# Fitting a minibinder to the strands of a LIM domain

An exposed β-strand poses a double chemical problem: its backbone amides and carbonyls need partners to replace water, while the greasy and charged side chains around it need a complementary surface. Here the strands belong to a LIM zinc-binding domain-containing protein from Percomorphaceae.

Target sequence: MMHSVSLGSRAGSDITPELSVFQAVCAGCHRMIRDRFLLRVTDGLWHEDCVRCAACGDALTNSCFLRDRKLYCKRDYAE

Starting 77-residue binder: PSIRREIRRYERLTERAIRARERGEPPSPEVAILRVPRSLVDVDASFFDQMPEAIRRGEVRALRAFLASLRELLAAQ

A model of the two together, with the target as the first chain:
């Protein structure tokens, strides 16, 4: 799905260079990610601070485990 | 961080996944968390959306096709 930002929308307006660049919306908090770096987990984009285990709340940085559309650390996934 | 450096990182991750599968390692339920500069997201989101799942679950043929796509993208940079 296309998103827009500055440099316009690419749709019939288009010009801008765009702008229209993808809007990166955090899959965790659902707000726009404006940081220079973000985390990609499967098909979702996330703030670095929003990637946390759903059971214990610990930040996840290198890898995680996916169950029922939630992210888990190794320990909590094994339970 | 340059776009070329991040594409090379994805290339190395894909190569490791191919070698793991060729060694007979089972698919892992572990999902990579990739730190991505925002500029790569803006370049081609569909290309990078497949990366973590391809590494985790891809068969060798799919991983080799993805590796070839990464190399083409790298050559275009």
């Amino acid at each position: 799905m296309m998103h827009s930002v500055s440099l316009g929308s690419r749709a019939g307006s288009d010009i801008t260079p765009e702008l229209s660049v993808f809007q990166a919306v955090c899959a965790g908090c659902h707000r726009m990610i404006r940081d220079r770096f973000l985390l990609r987990v499967t098909d979702g984009l996330w703030h670095e601070d929003c990637v946390r285990c759903a059971a214990c709340g610990d930040a996840l940085t290198n890898s995680c485990f996916l169950r029922d559309r939630k992210l888990y650390c190794k320990r909590d996934y094994a339970e | 961080p340059s776009i070329r450096r991040e594409i090379r990182r994805y290339e190395r991750l894909t190569e490791r996944a191919i070698r793991a599968r060729e060694r007979g390692e089972p698919p892992s339920p572990e999902v990579a968390i990739l730190r991505v500069p925002r500029s790569l997201v803006d370049v081609d989101a569909s290309f990078f959306d497949q990366m973590p799942e391809a590494i985790r679950r891809g068969e060798v043929r799919a991983l080799r096709a993805f590796l070839a796509s990464l190399r083409e993208l790298l050559a275009a940079q």

The structures, and every verdict on whether binding rises, falls or holds, come from computation rather than measurement. Each candidate is built on the baseline, the best design so far. Mutations are always in the binder, as are named residues unless assigned to the target.

## The binding strand and its flanking helices

The first candidate is V31M + M51S. On the binder's strand, Val31 touches target Thr42 and pairs backbones with target Cys64; loop residue Met51 has no steady contact. Compared with the starting design, the pair is predicted to produce tighter binding, and it becomes the baseline. Met31 keeps the backbone bond and reaches target Val41, Cys64 and Leu66, while Ser51 stays unengaged. The longer, flexible side chain plausibly covers more hydrophobic surface, though neither mutation is tested alone.

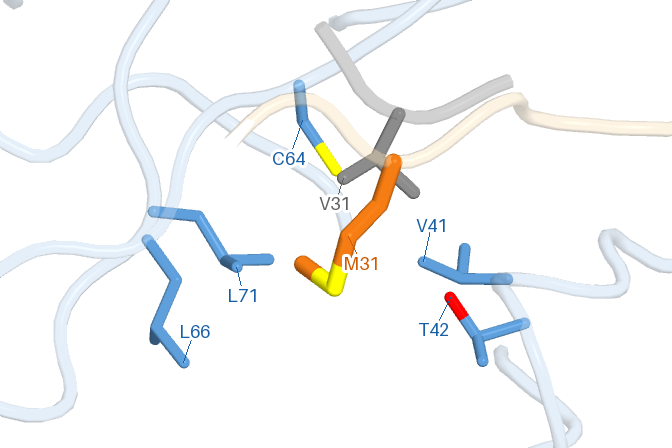
V31M, with the old side chain gray, the new one orange, and target Val41, Thr42, Cys64 and Leu66 blue. Throughout, dashed lines are the polar contacts of just the one model drawn; the discussion ignores those that don't recur across predictions.

E6Q + D49N neutralizes acids in the first helix and a loop, neither steadily touching the target. The modelled interface becomes neither stronger nor weaker, and the baseline stands. Neither amide finds a partner, so these charges seem to matter little in this setting.

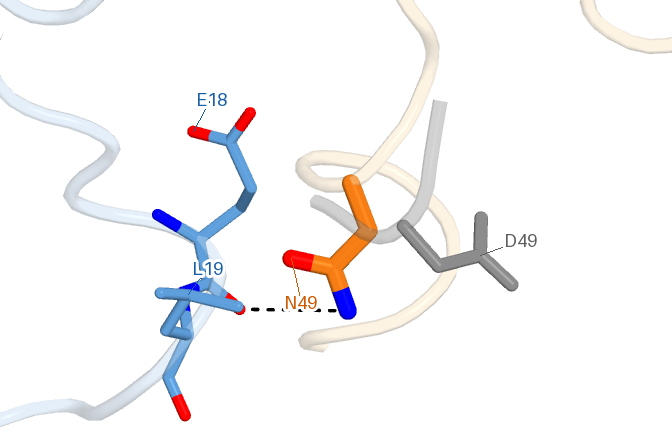
D49N, shown with target Glu18 and Leu19.

R56K + F66I alters the third helix, where Arg56 grazes target Asp43 and Phe66 grazes target Arg40. The predicted association seems to deteriorate. Lys56 brushes target Leu66 instead, and Ile66 has no steady contact. Such marginal contacts explain little; the binder's own packing may be involved.

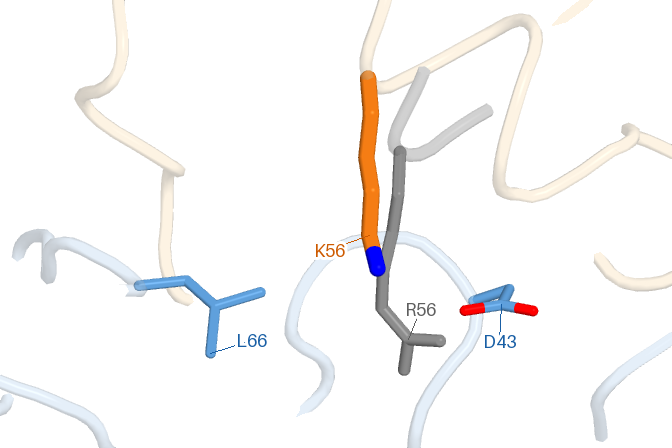
R56K, shown with target Asp43 and Leu66.

In R9W + R35E, helical Arg9 gives up a hydrogen bond to the backbone of target Asn62. Strand residue Arg35 lies against target Phe37 and Leu39 and forms a salt bridge with target Glu48. Predicted binding goes down sharply, leaving no reliable placement for the binder. An acid facing that glutamate is a likely cause, although the bulky tryptophan may contribute.

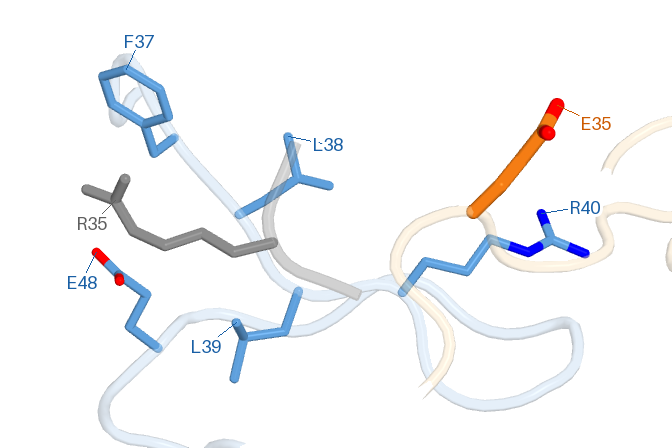
R35E overlaid on the earlier design's pose, with target Phe37, Leu39 and Glu48.

Y10Q + M31P replaces Tyr10, which bonds from the first helix to the backbone of target Thr42, and Met31, the partner of target Cys64. Against the baseline, this produces much looser predicted binding, with no dependable model of the complex. Proline lacks an amide hydrogen and distorts strands, making it the natural suspect.

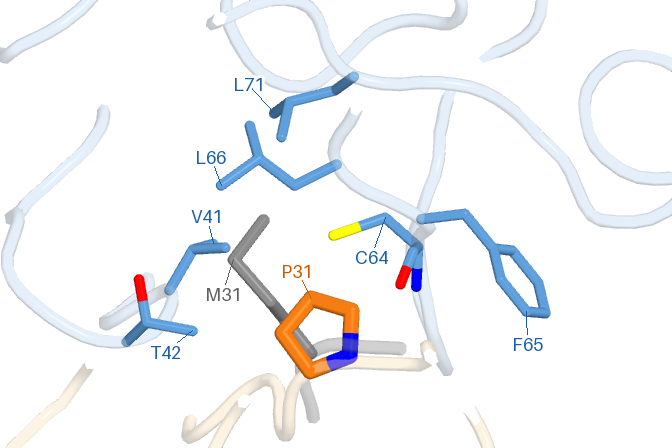
M31P, shown with target Val41, Cys64 and Leu66.

R9Y + I33K again changes Arg9, now with strand residue Ile33. The isoleucine sits among target Leu39, Val41 and the stretch from Leu60 to Cys64, and pairs backbones with target Asn62. The interface is expected to become much weaker, and no convincing arrangement emerges. Burying a charge in this largely nonpolar pocket is probably costly, though Arg9's hydrogen bond also goes.

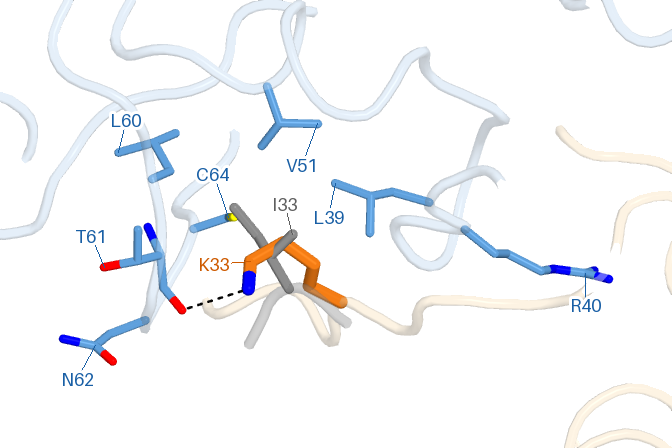
I33K, shown with target Leu39, Leu60, Asn62 and Cys64.

Next comes E30K + R56K. On the strand, Glu30 hydrogen-bonds to target Ser63 and rests against target Phe65; Arg56 skims target Asp43. The modelled association appears to worsen. Lys30 keeps both neighbors but loses the hydrogen bond, and Lys56 meets target Leu66. The missing bond may matter, but R56K has now appeared in two setbacks.

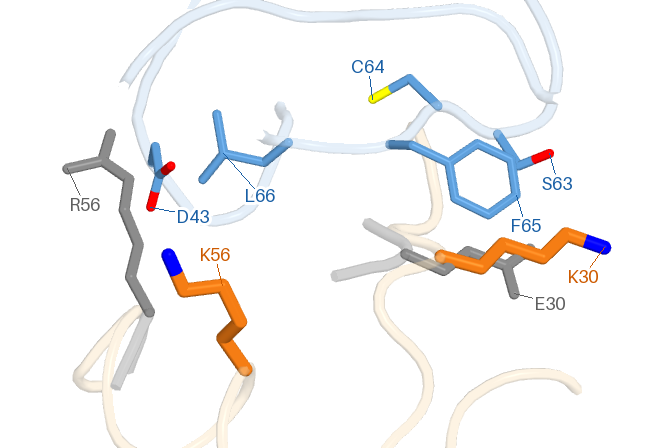
E30K + R56K, shown with target Asp43, Ser63, Phe65 and Leu66.

Y10D + R35Y replaces the tyrosine bonded to target Thr42 and the arginine paired with target Glu48. Computed binding falls steeply, and the binder's position becomes uncertain. Tyrosine cannot supply the salt bridge, which fits the earlier result at position 35, but aspartate is also a poor helix former.

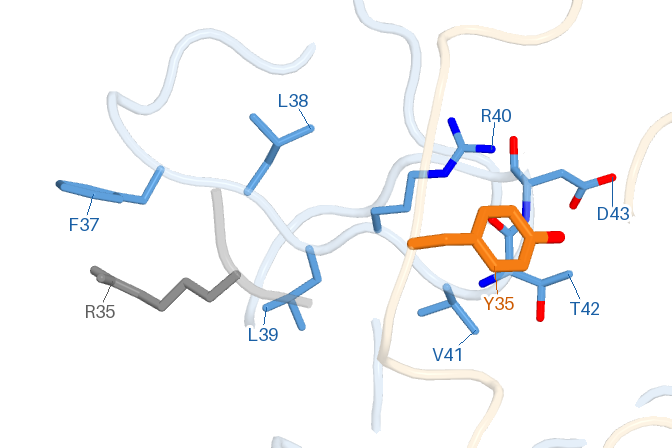
R35Y overlaid on the earlier design's pose, with target Phe37, Leu39 and Arg40.

Y10E + E30Y swaps the same tyrosine with the glutamate that faces target Ser63 and Phe65. The result is much tighter predicted binding, and both mutations join the baseline. Tyr30 retains the hydrogen bond to target Ser63 and offers a ring to target Phe65, while Glu10 only skims that serine. Elsewhere, Arg38 gains target Arg34, Phe48 gains target Gln23, and Met31 loses target Val41; Arg9 comes close to the like-charged target Lys74.

Aromatic packing is an attractive explanation, but the interface shifts in several places and the credit belongs to the pair. Evidently Tyr10 is replaceable, at least alongside Tyr30.

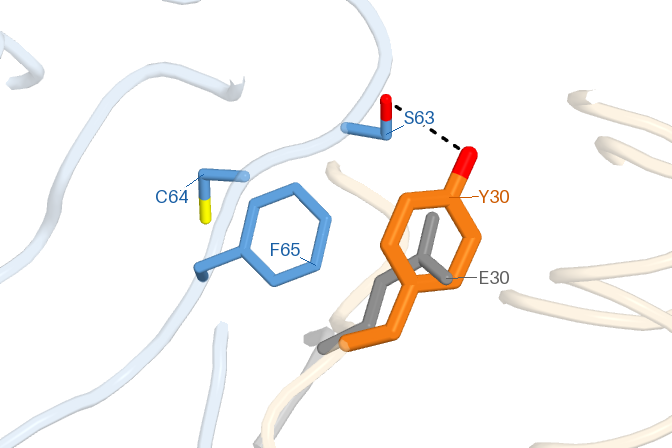
E30Y, shown with target Ser63, Cys64 and Phe65.

## Around the target's Leu38 and Asp43

D49N + P52A changes loop residue Asp49 and third-helix residue Pro52, both without steady target contacts in this baseline. The modelled interface becomes far weaker. Ala52 touches target Asp43 and Asn49 remains free, while Tyr30 loses its bond to target Ser63 and Phe48 leaves target Phe22. Losing proline's rigidity might reposition the binder, though the earlier tolerance of D49N need not carry over.

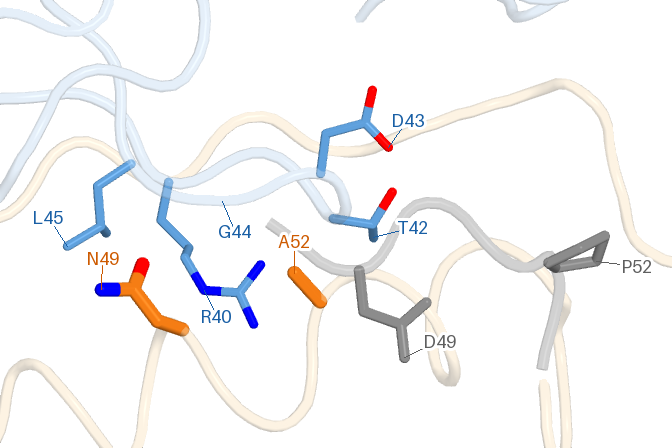
P52A + D49N, with the old binder overlaid on the new pose, beside target Arg40, Thr42 and Asp43.

V41L + P52A couples that proline substitution with a larger side chain in the second helix, where Val41 contacts target Leu38. The predicted association seems to deteriorate badly, with no trustworthy binding mode. Leucine may fit poorly here, but P52A is already under suspicion.

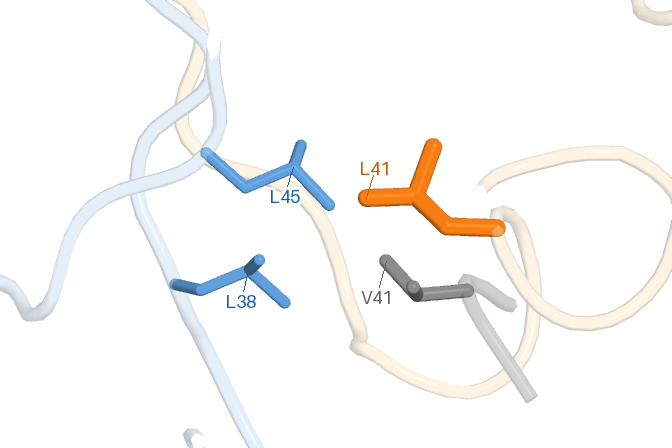
V41L, shown with target Leu38 and Leu45.

## Along the strand, from the target's Phe65 to Phe37

Y30E + V36I changes Tyr30, beside target Ser63 and Phe65, and strand residue Val36, which meets target Leu38 through backbone and side chain. Predicted binding drops heavily, and no clear docking emerges. Losing the ring may hurt, and restoring Glu30 with Glu10 present could put two acids close together. Ile36 is also a possible cause.

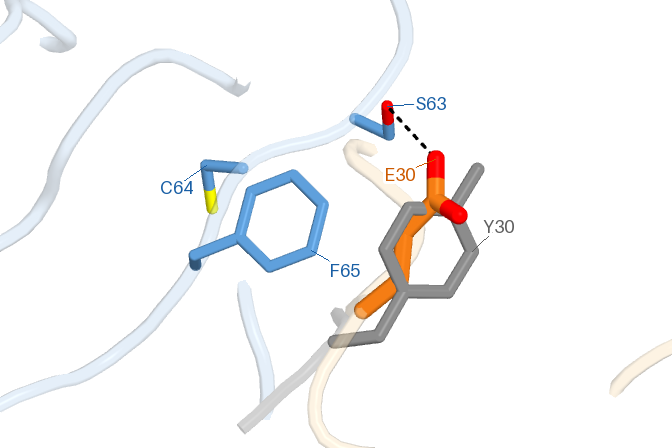
Y30E, shown with target Ser63, Cys64 and Phe65.

M31R + V36I pairs that same valine substitution with a change at Met31, now against target Thr42, Cys64 and Leu66. This yields far looser computed binding than the baseline. Arg31 keeps the backbone pairing and hydrogen-bonds to target Thr42, but loses side-chain contact with target Cys64. Ile36 retains valine's contacts, and Gln50 loses its bond to the backbone of target Asp43. The new hydrogen bond may not repay placing a charge on a greasy patch.

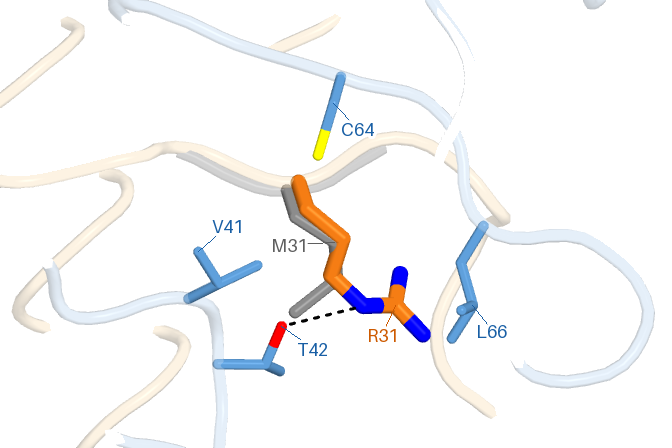
M31R, shown with target Thr42, Cys64 and Leu66.

Y30E + D42E takes the ring away from target Phe65 and lengthens Asp42, a second-helix residue with no steady contact. The interface is predicted to become much weaker, and the pose is unresolved. Because D42E is conservative and makes no obvious demand on the target, position 30 is the likelier cause.

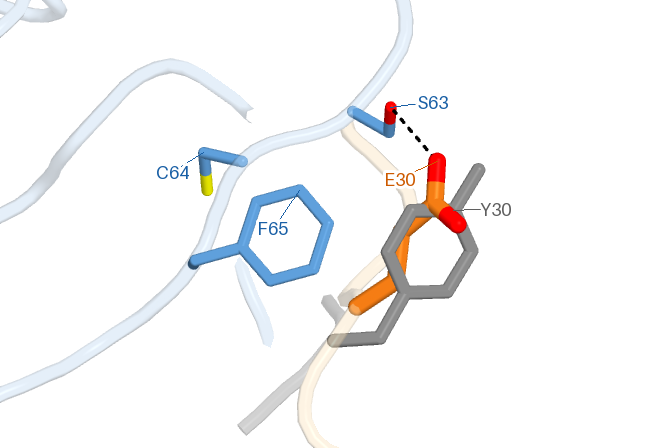
Y30E, with target Ser63 and Phe65 alongside.

Y30E + M31L changes the neighbors that together cover the target from Ser63 to Leu66. The modelled association appears to suffer greatly, again without a credible placement. Y30E has now fared poorly with three different partners, which implicates it and leaves leucine's own effect unknown.

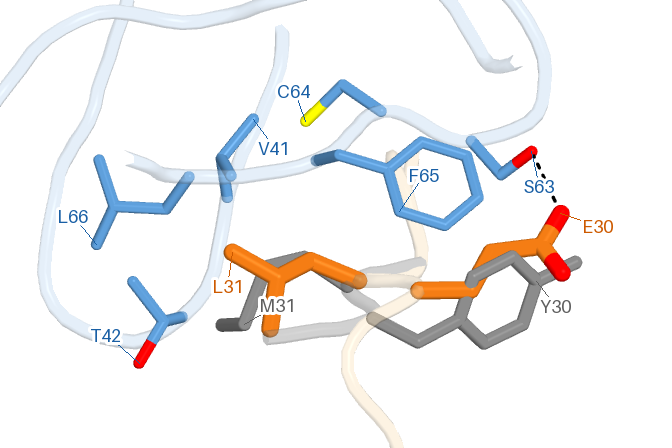
M31L + Y30E, shown with target Thr42, Ser63, Phe65 and Leu66.

V41L + D49N revisits the valine against target Leu38 and the unengaged loop aspartate. Expected binding goes down markedly. Leu41 touches target Ala24 instead, and Asn49 has no steady partner. As with D49N + P52A, Tyr30 loses its hydrogen bond and Phe48 leaves target Phe22. Leucine may displace the binder, but the repeated pattern also points to D49N in this background.

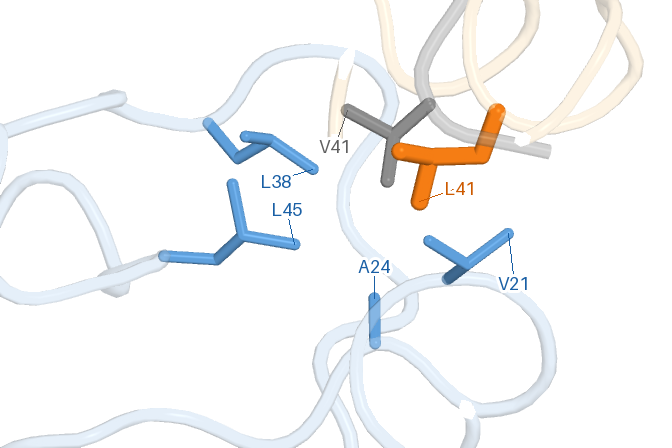
V41L, shown with target Ala24, Leu38 and Leu45.

I33Q + L34I changes the isoleucine in the target's pocket and Leu34, whose backbone pairs with target Arg40. Relative to the baseline, it produces much looser predicted binding. Ile34 preserves the pairing. Gln33 hydrogen-bonds to the backbone of target Leu60 and Asn62 but gives up isoleucine's packing, and Tyr30 and Gln50 lose their hydrogen bonds. Polar contacts seem a poor substitute for filling this pocket.

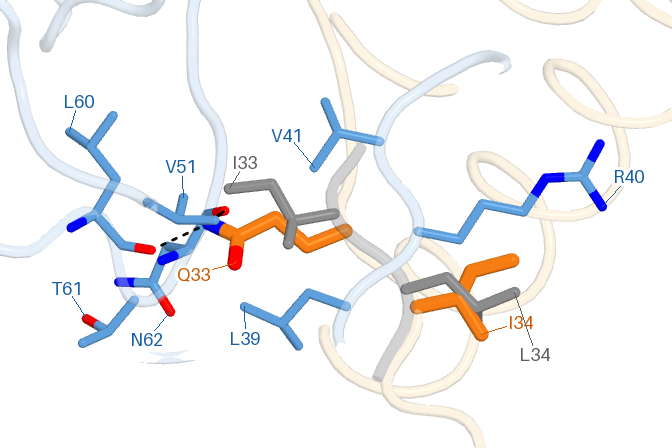
I33Q + L34I, shown with target Leu39, Arg40, Leu60 and Asn62.

I33A + P37K shortens the pocket residue and replaces Pro37, which lies against target Phe37 at the strand's end. The modelled interface becomes far weaker, with no well-defined complex. Alanine would leave a cavity, consistent with the other results at position 33, although losing the proline could also matter.

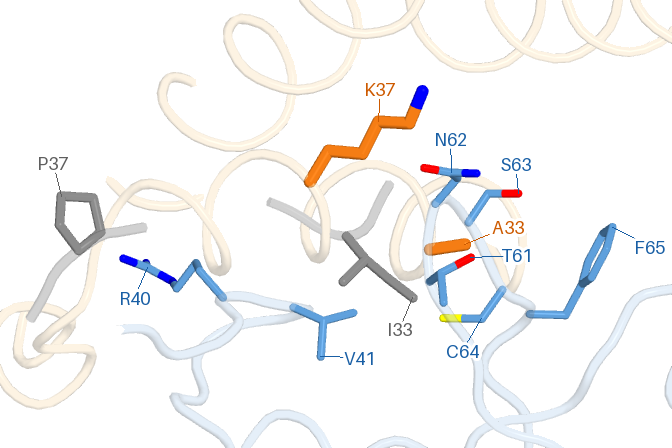
I33A + P37K overlaid on the earlier design's pose, with target Val41, Asn62 and Cys64.

## The interface as a whole

The best design carries Y10E + E30Y + V31M + M51S. It is predicted to bind far better than the start, with a confidently modelled interface.

Final sequence: PSIRREIRREERLTERAIRARERGEPPSPYMAILRVPRSLVDVDASFFDQSPEAIRRGEVRALRAFLASLRELLAAQ

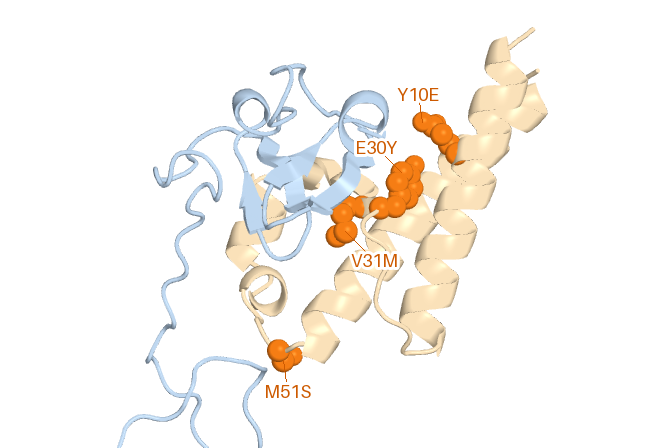
The final complex, with the target pale blue, the binder pale orange, and side chains that differ from the start as orange spheres.

The predictions favor a binder strand that pairs with two target segments: positions 31 and 33 with target Cys64 and Asn62, and positions 34 and 36 with target Arg40 and Leu38. Because mutations came in pairs, the side-chain preferences are inferences. Position 30 favors a hydrogen-bonding aromatic beside target Ser63 and Phe65, and position 31 a flexible hydrophobe reaching target Leu66. Position 33 suits a branched hydrophobe that fills the pocket, and position 35 a long cation for target Glu48.

Around the strand, the best model places Val41 against target Leu38, Phe48 near target Phe22, and Glu6 in a salt bridge with target Lys74. The predictions favor keeping Val36, Val41, Asp49, Pro52 and Arg56, and argue against glutamate at 30 alongside Glu10, proline or charge at 31, small or polar residues at 33, and loss of the positive charge at 35.